Student: The target is a DUF1659 domain-containing protein from Thermotogota: MGLGSTVVNLSNAKRLQIVWDTGLVQDGEPIYYRQSIPVDSSITEQEAYDAAYNLASLTTYTISEIRLISTDSLGPID

The starting nanobody, numbered sequentially, is: QVQLVESGGGSVQAGGSLRLSCAASGSASRIRTYGWFRQAPGKEREGVAALNAVLGTTYYADSVKGRFTVSLDNAKNTVYLQMNSLKPEDTALYYCAAVFEVLDDWRLEEDYDYWGQGTQVTVSA

Backbone model:
Amino acid sequence: MGLGSTVVNLSNAKRLQIVWDTGLVQDGEPIYYRQSIPVDSSITEQEAYDAAYNLASLTTYTISEIRLISTDSLGPID
Amino acid sequence: QVQLVESGGGSVQAGGSLRLSCAASGSASRIRTYGWFRQAPGKEREGVAALNAVLGTTYYADSVKGRFTVSLDNAKNTVYLQMNSLKPEDTALYYCAAVFEVLDDWRLEEDYDYWGQGTQVTVSA
């Protein structure tokens, strides 16, 4: 195992991160809340964006940032 | 915008104690969550403890609960990890992490934006 091996993607996992503006303040600074949701690895960027805004319609918090994070595990073909 | 510097690591026999420090500088007053993570050789990095700086709430991995205590000195922007009753399995590189948000899951290393260099803790049998 090492250099010269053919590589494959052994696994892929995605997480949707939403940073919420709570509308609250402490010590003169806003309070943000970061939510991190595991999502199907086949989710598209548009689906993730739409999901975040659908959640926003259910709360008084507003969206400050949306991130879609992908983690790939790589390894050699056996 | 935030720099984190750990200190206090070292070698100790099983049953001993160590106190790790993490000094935050820069925009440290904006930090809402501090986390402690560790990575043993050949293992993935894991969450050890965390502190919600808004409410003062503390969180611990089951493996360290009752032995480790996290605390914050707001005046010094320094978070501490008091580690008591140390075991050989606690041997790892310990990292301080921080982020400007309150987190829904303190264990997720990808949610922390700022990281220290790590400090080595070695516990001999």
């Amino acid at each position: 195992m090492g250099l010269g091996s053919t590589v494959v993607n052994l696994s892929n996992a995605k997480r949707l991160q939403i940073v919420w503006d709570t509308g609250l303040v402490q010590d003169g600074e806003p309070i943000y809340y970061r939510q991190s949701i595991p999502v199907d690895s086949s989710i598209t960027e548009q689906e993730a964006y739409d999901a975040a805004y659908n959640l926003a319609s259910l709360t008084t918090y507003t969206i400050s940032e949306i991130r879609l994070i992908s983690t790939d595990s790589l390894g050699p073909i056996d | 915008q935030v720099q984190l510097v750990e200190s206090g690591g070292g070698s100790v026999q099983a049953g001993g104690s160590l106190r790790l420090s993490c000094a935050a500088s820069g925009s440290a007053s904006r930090i809402r969550t501090y986390g402690w993570f560790r990575q043993a050789p050949g293992k993935e990095r894991e969450g050890v403890a965390a502190l919600n700086a808004v409410l003062g709430t503390t969180y611990y991995a089951d493996s360290v609960k009752g032995r480790f205590t996290v605390s914050l000195d707001n005046a010094k922007n320094t978070v501490y990890l008091q580690m008591n009753s140390l075991k050989p399995e606690d041997t790892a590189l310990y990292y301080c992490a921080a982020v400007f948000e309150v987190l829904d899951d303190w264990r997720l290393e990808e949610d922390y934006d700022y990281w220290g260099q790590g400090t080595q803790v070695t516990v001999s049998a």

Tutor: All structures and outcomes here are computed predictions, not measurements.

Student: Does Arg32Tyr with Val54Leu reduce predicted binding?

Tutor: Yes, sharply. The binder's Arg32, in CDR1, hydrogen-bonds to the target backbone at Gln26, Glu29 and Pro30, while Val54, in CDR2, touches target Gln26 and Ile31. The variant has no reliable placement, and neither mutation can be singled out.

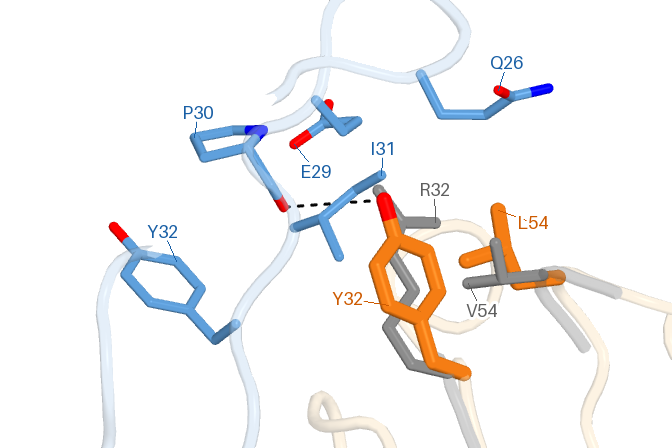
Arg32Tyr and Val54Leu near target Gln26 and Ile31, with old side chains gray, new ones orange and target residues blue. Dashes in these pictures mark polar contacts in a single prediction; the description keeps to bonds found in a majority of the models.

Student: Would Leu103Lys with Asp104Arg, in CDR3, be expected to raise or lower binding?

Tutor: Lower it greatly, most likely. Leu103 rests against target Arg34, and Asp104 pairs with that residue's backbone. No dependable pose emerges, perhaps because the new positive charges repel the arginine.

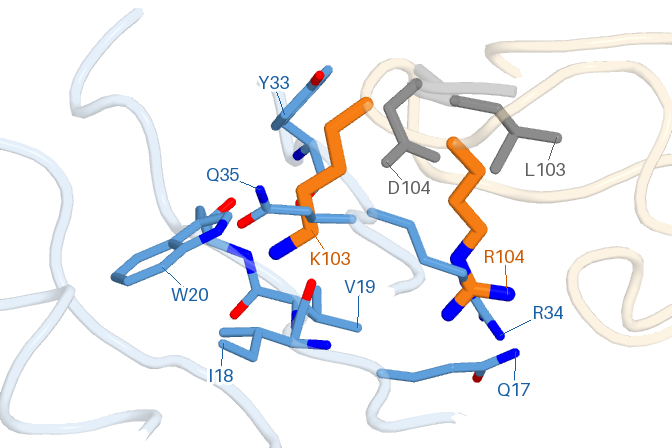
Leu103Lys and Asp104Arg overlaid on the earlier pose, near target Tyr33, Arg34 and Gln35.

Student: Is the Asp104Gln, Asp111Leu variant a stronger or weaker candidate?

Tutor: Weaker, it seems. Gln104 keeps its hydrogen bonds but loses target Tyr33, and Leu111 trades a hydrogen bond to target Gln17 for packing. Removing two acids near target Arg34 may be the cost.

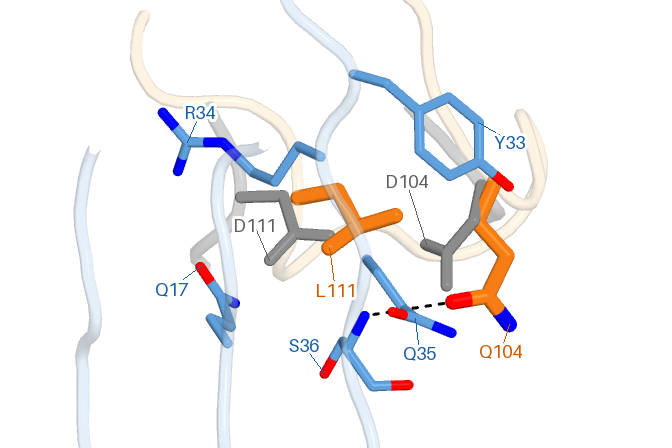
Asp104Gln and Asp111Leu near target Gln17, Tyr33 and Arg34.

Student: Is Val54Tyr expected to increase affinity?

Tutor: No change is expected. Tyrosine lies against target Gln26 and Ile31 without valine's backbone hydrogen bond, while binder Arg30 gains a salt bridge to target Glu29. These may offset each other.

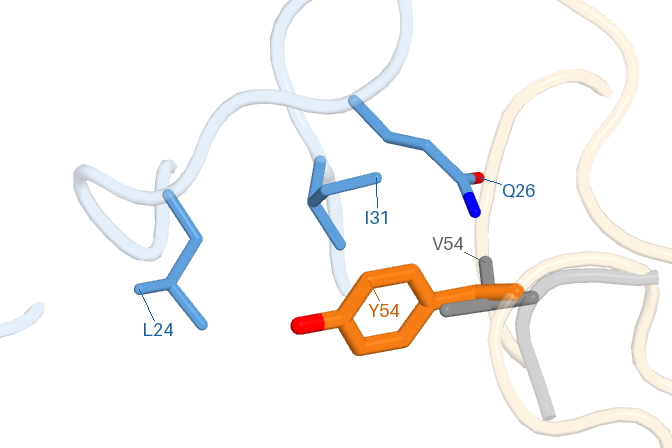
Val54Tyr near target Gln26 and Ile31.

Student: Is the Arg30Asp, Glu101Gln variant predicted to bind more tightly or loosely?

Tutor: More loosely, by prediction. Asp30 puts a negative charge near target Glu29, and Arg32 loses its bonds to the target backbone, suggesting that repulsion unsettles CDR1. Gln101 also swaps a salt bridge with target Arg34 for a hydrogen bond.

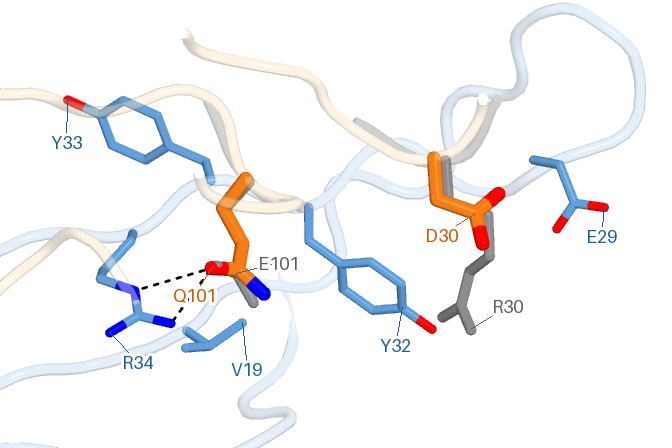
Arg30Asp and Glu101Gln near target Glu29 and Arg34.

Student: Does Arg32Tyr with Asp104Phe reduce modelled binding?

Tutor: No, predicted binding holds. The new tyrosine gives up arginine's hydrogen bonds and leans on target Ile31. Phe104 loses target Tyr33 and Ser36 but keeps the backbone pairing with Arg34. Arg32Tyr therefore need not disrupt the complex.

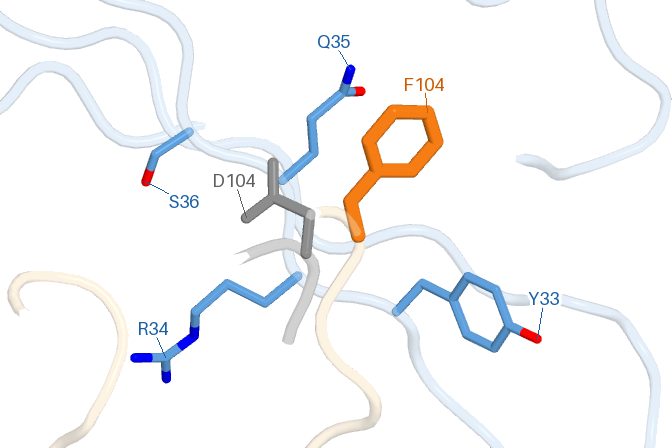
Asp104Phe near target Tyr33, Arg34, Gln35 and Ser36.

Student: Would Glu110Asp be expected to raise or lower binding?

Tutor: Probably neither. The shorter acid loses the salt bridge to target Arg15 and only grazes Arg34, so that bridge seems dispensable.

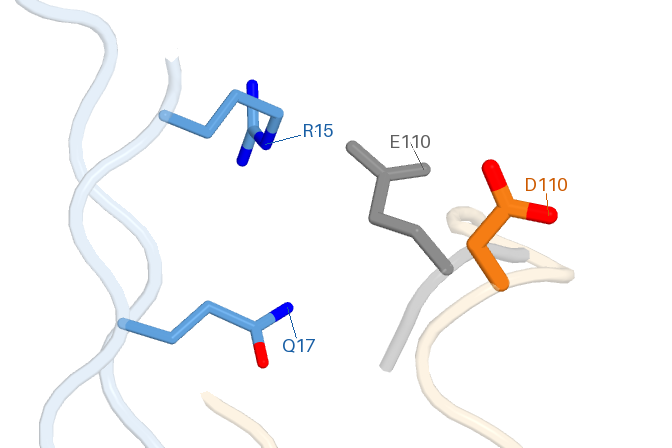
Glu110Asp near target Arg15 and Gln17.

Student: Is the Phe100Gln, Glu101Ala variant a stronger or weaker candidate?

Tutor: Stronger, it seems, and it becomes the running best. Position 100 only brushes target Tyr32 either way. Ala101 still touches that tyrosine but gives up target Val19, Tyr33 and the Arg34 salt bridge, while binder Arg30 gains a bridge to target Glu29. These contacts don't readily explain the gain.

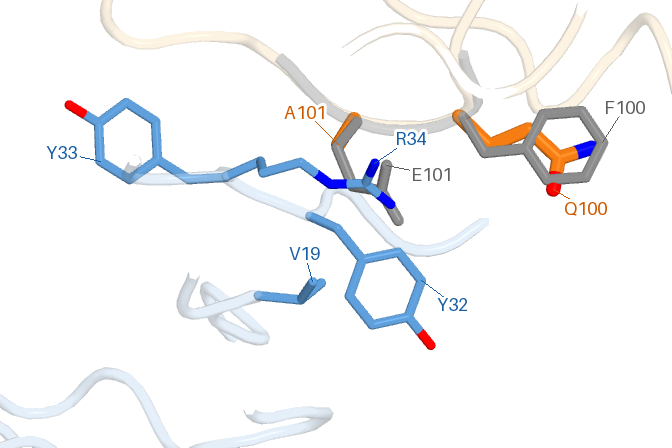
Phe100Gln and Glu101Ala near target Val19, Tyr32 and Arg34.

Student: Is Arg30Val with Arg32Ser expected to increase affinity?

Tutor: No, a decrease is expected. Val30 touches target Glu29 but cannot form a salt bridge, and Ser32 makes no lasting contact. CDR1 probably loses too much of its hold.

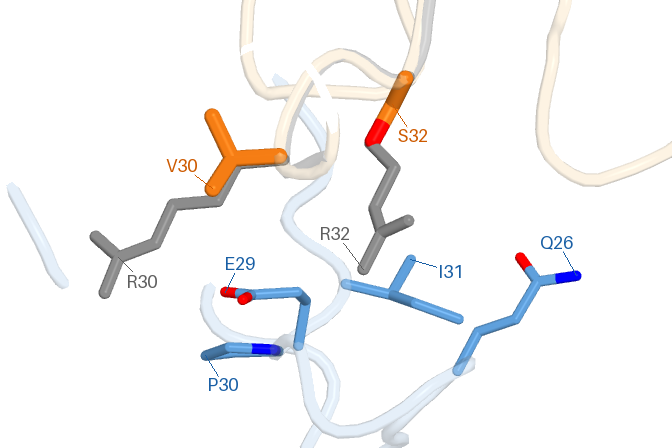
Arg30Val and Arg32Ser near target Gln26, Glu29 and Pro30.

Student: Is the Asp111Tyr, Asp113Trp variant predicted to bind more tightly or loosely?

Tutor: Far more loosely in the prediction, with no trustworthy pose. Asp111 hydrogen-bonds to target Gln17, Ser36 and Arg34, and Asp113 forms a salt bridge with Arg34. Bulky, uncharged rings plausibly suit this polar patch poorly.

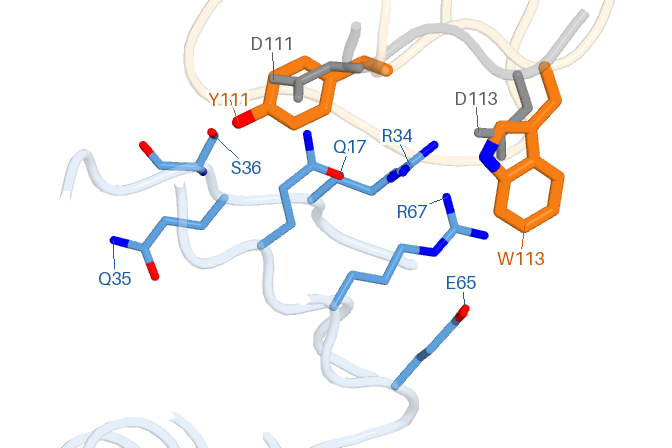
Asp111Tyr and Asp113Trp near target Gln17, Arg34 and Arg67.

Student: Does Arg32Ser with Asp113Asn reduce predicted binding?

Tutor: Yes, severely, and the placement becomes uncertain. Asparagine keeps the shape of Asp113 without the charge that pairs with target Arg34. An earlier variant with Ser32 kept its pose, so I suspect that charge matters, though it is not isolated here.

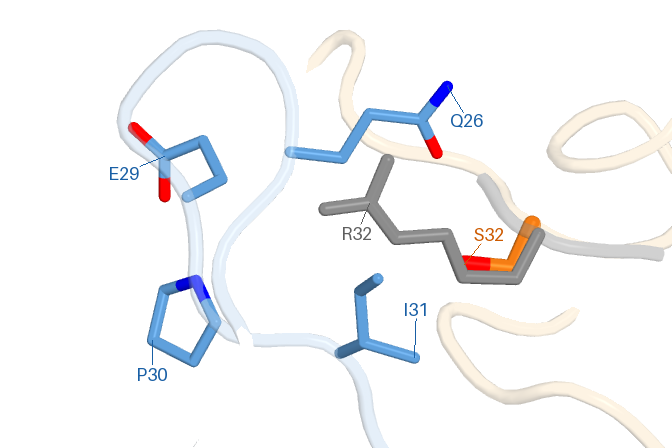
Arg32Ser near target Gln26, Glu29 and Pro30.

Student: Would Arg30Lys be predicted to raise or lower binding?

Tutor: Likely neither. Lysine loses the salt bridge but still lies against target Glu29, and staying positive may be enough.

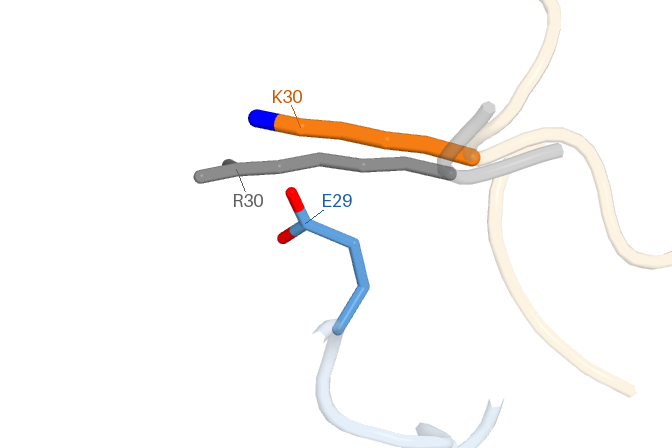
Arg30Lys beside target Glu29.

Student: Is the Val99Asp variant a stronger or weaker candidate?

Tutor: Stronger, it seems, making it the running best. Valine hardly reaches target Arg34, whereas aspartate forms a salt bridge with it, the likely source of the gain. Binder Ala101 also picks up contact with target Tyr33.

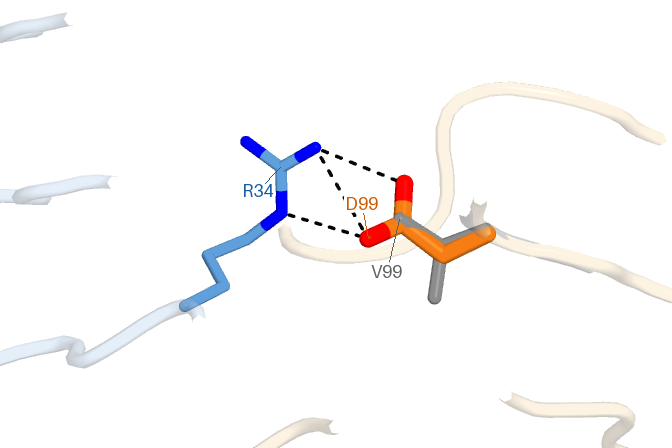
Val99Asp beside target Arg34.

Student: Is Glu110Leu with Asp111Ser expected to increase affinity?

Tutor: Yes, an increase is expected, and both carry forward. Leu110 gives up the bridge to target Arg15, keeps contact with Ile69, and bonds to Gln17 through its backbone. Ser111 retains hydrogen bonds to target Gln17 and Arg34. Leucine may suit the nonpolar isoleucine better, but either mutation could be responsible.

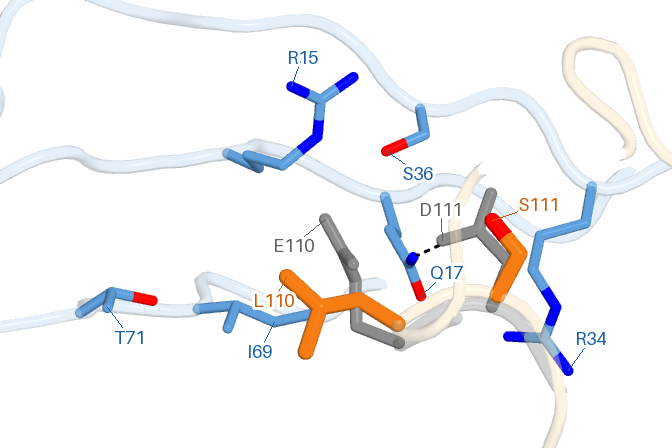
Glu110Leu and Asp111Ser near target Arg15, Gln17, Arg34 and Ile69.

Student: Is the Leu103Ile variant predicted to bind more tightly or loosely?

Tutor: About equally, by prediction. Both isomers rest against target Arg34, while binder Ser111 switches its hydrogen bond from target Gln17 to Ser36.

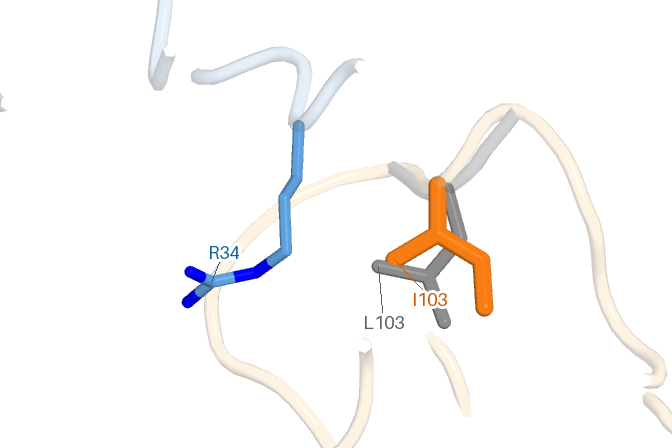
Leu103Ile beside target Arg34.

Student: Does Asp104His reduce predicted binding?

Tutor: Yes. Histidine keeps the backbone pairing with target Arg34 and hydrogen-bonds to Tyr33, but loses Gln35 and Ser36, and binder Ser111 releases target Gln17. The cause is unclear, since the Phe104 variant also lost Ser36 without a net penalty.

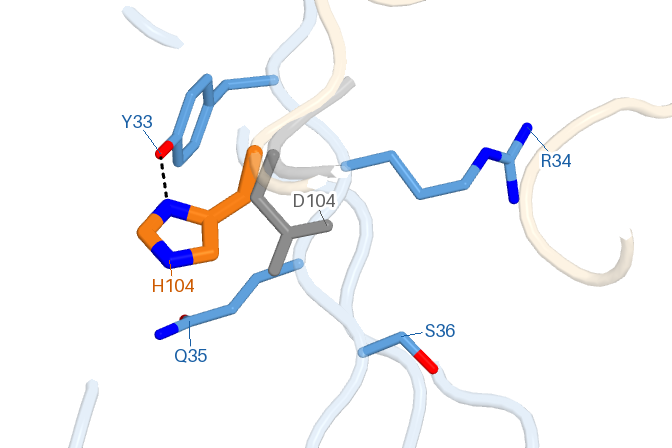
Asp104His near target Tyr33, Arg34, Gln35 and Ser36.

Student: Would Asp99Thr with Leu110Glu be expected to raise or lower binding?

Tutor: Lower it, most likely. Thr99 cannot form the salt bridge to target Arg34, and Glu110 touches target Ile69 but lacks the backbone bond to Gln17. Either loss could contribute.

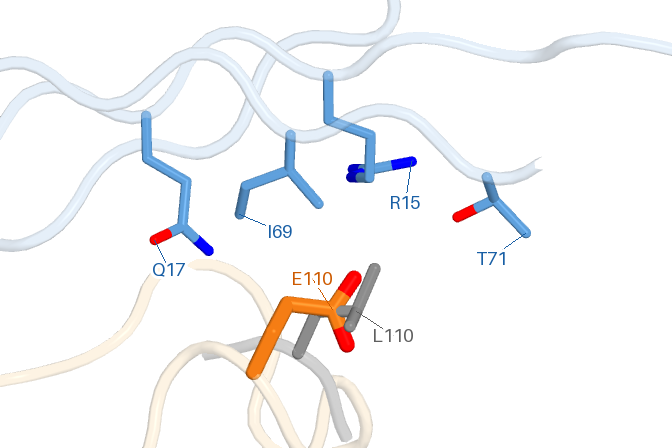
Leu110Glu near target Arg15, Gln17 and Ile69.

Student: Is the Arg32Leu variant a stronger or weaker candidate?

Tutor: It seems equivalent. Leucine replaces arginine's hydrogen bonds with packing against target Ile31, as tyrosine did. That nonpolar contact, which serine lacked, may compensate.

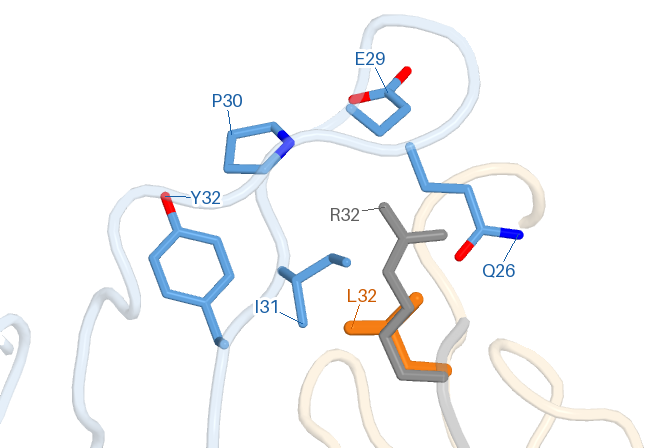
Arg32Leu near target Gln26, Glu29, Pro30 and Ile31.

Student: Is Asp99Val with Ala101Glu expected to increase affinity?

Tutor: No, a decrease is expected. The salt bridge to target Arg34 moves from binder position 99 to 101, and Leu110 loses its backbone bond to target Gln17. Where the acid sits appears to matter.

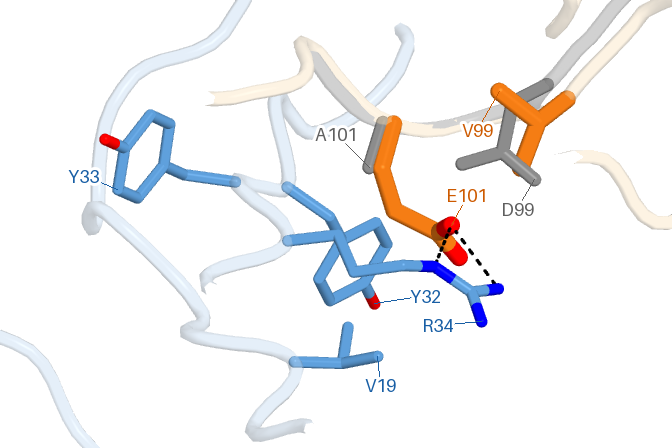
Asp99Val and Ala101Glu near target Val19, Tyr32 and Arg34.

Student: Which design is best overall?

Tutor: The one carrying Val99Asp, Phe100Gln, Glu101Ala, Glu110Leu and Asp111Ser, predicted to bind far better than the start, with a confidently modelled interface: QVQLVESGGGSVQAGGSLRLSCAASGSASRIRTYGWFRQAPGKEREGVAALNAVLGTTYYADSVKGRFTVSLDNAKNTVYLQMNSLKPEDTALYYCAADQAVLDDWRLELSYDYWGQGTQVTVSA

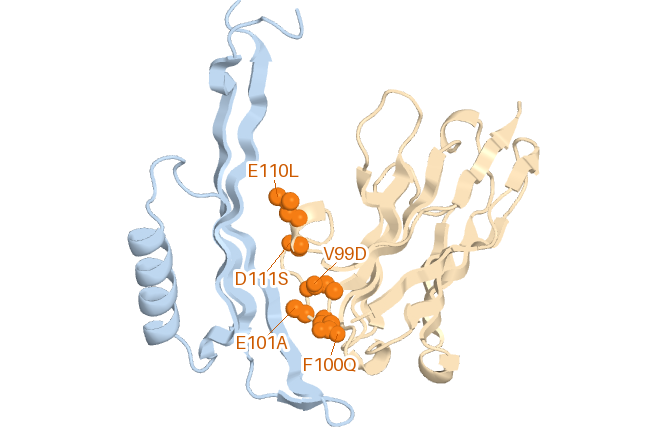
The final complex, with the target pale blue, the binder pale orange and mutated side chains as orange spheres.

Student: What does this target want from a binder?

Tutor: The predictions favor a CDR3 whose Val102 and Asp104 pair backbone to backbone with the target strand at Tyr32 and Arg34, with leucine or isoleucine at 103. They favor aspartate at binder position 99 for target Arg34, and at 113 for Arg34 and Arg67. Gln100 with a small Ala101 is favored as a pair, as is nonpolar Leu110, against target Ile69, with small, polar Ser111 by target Gln17.

In CDR1, they favor a positive residue at 30, facing target Glu29, and either arginine at 32 or a side chain that reaches target Ile31. In CDR2, position 54 accepts valine or tyrosine.

They disfavor histidine at 104 and, judging only from paired mutations, positive charges at 103 and 104, bulky residues at 111, an acid at 30, serine at 32, and losing the charge at 99 or 113.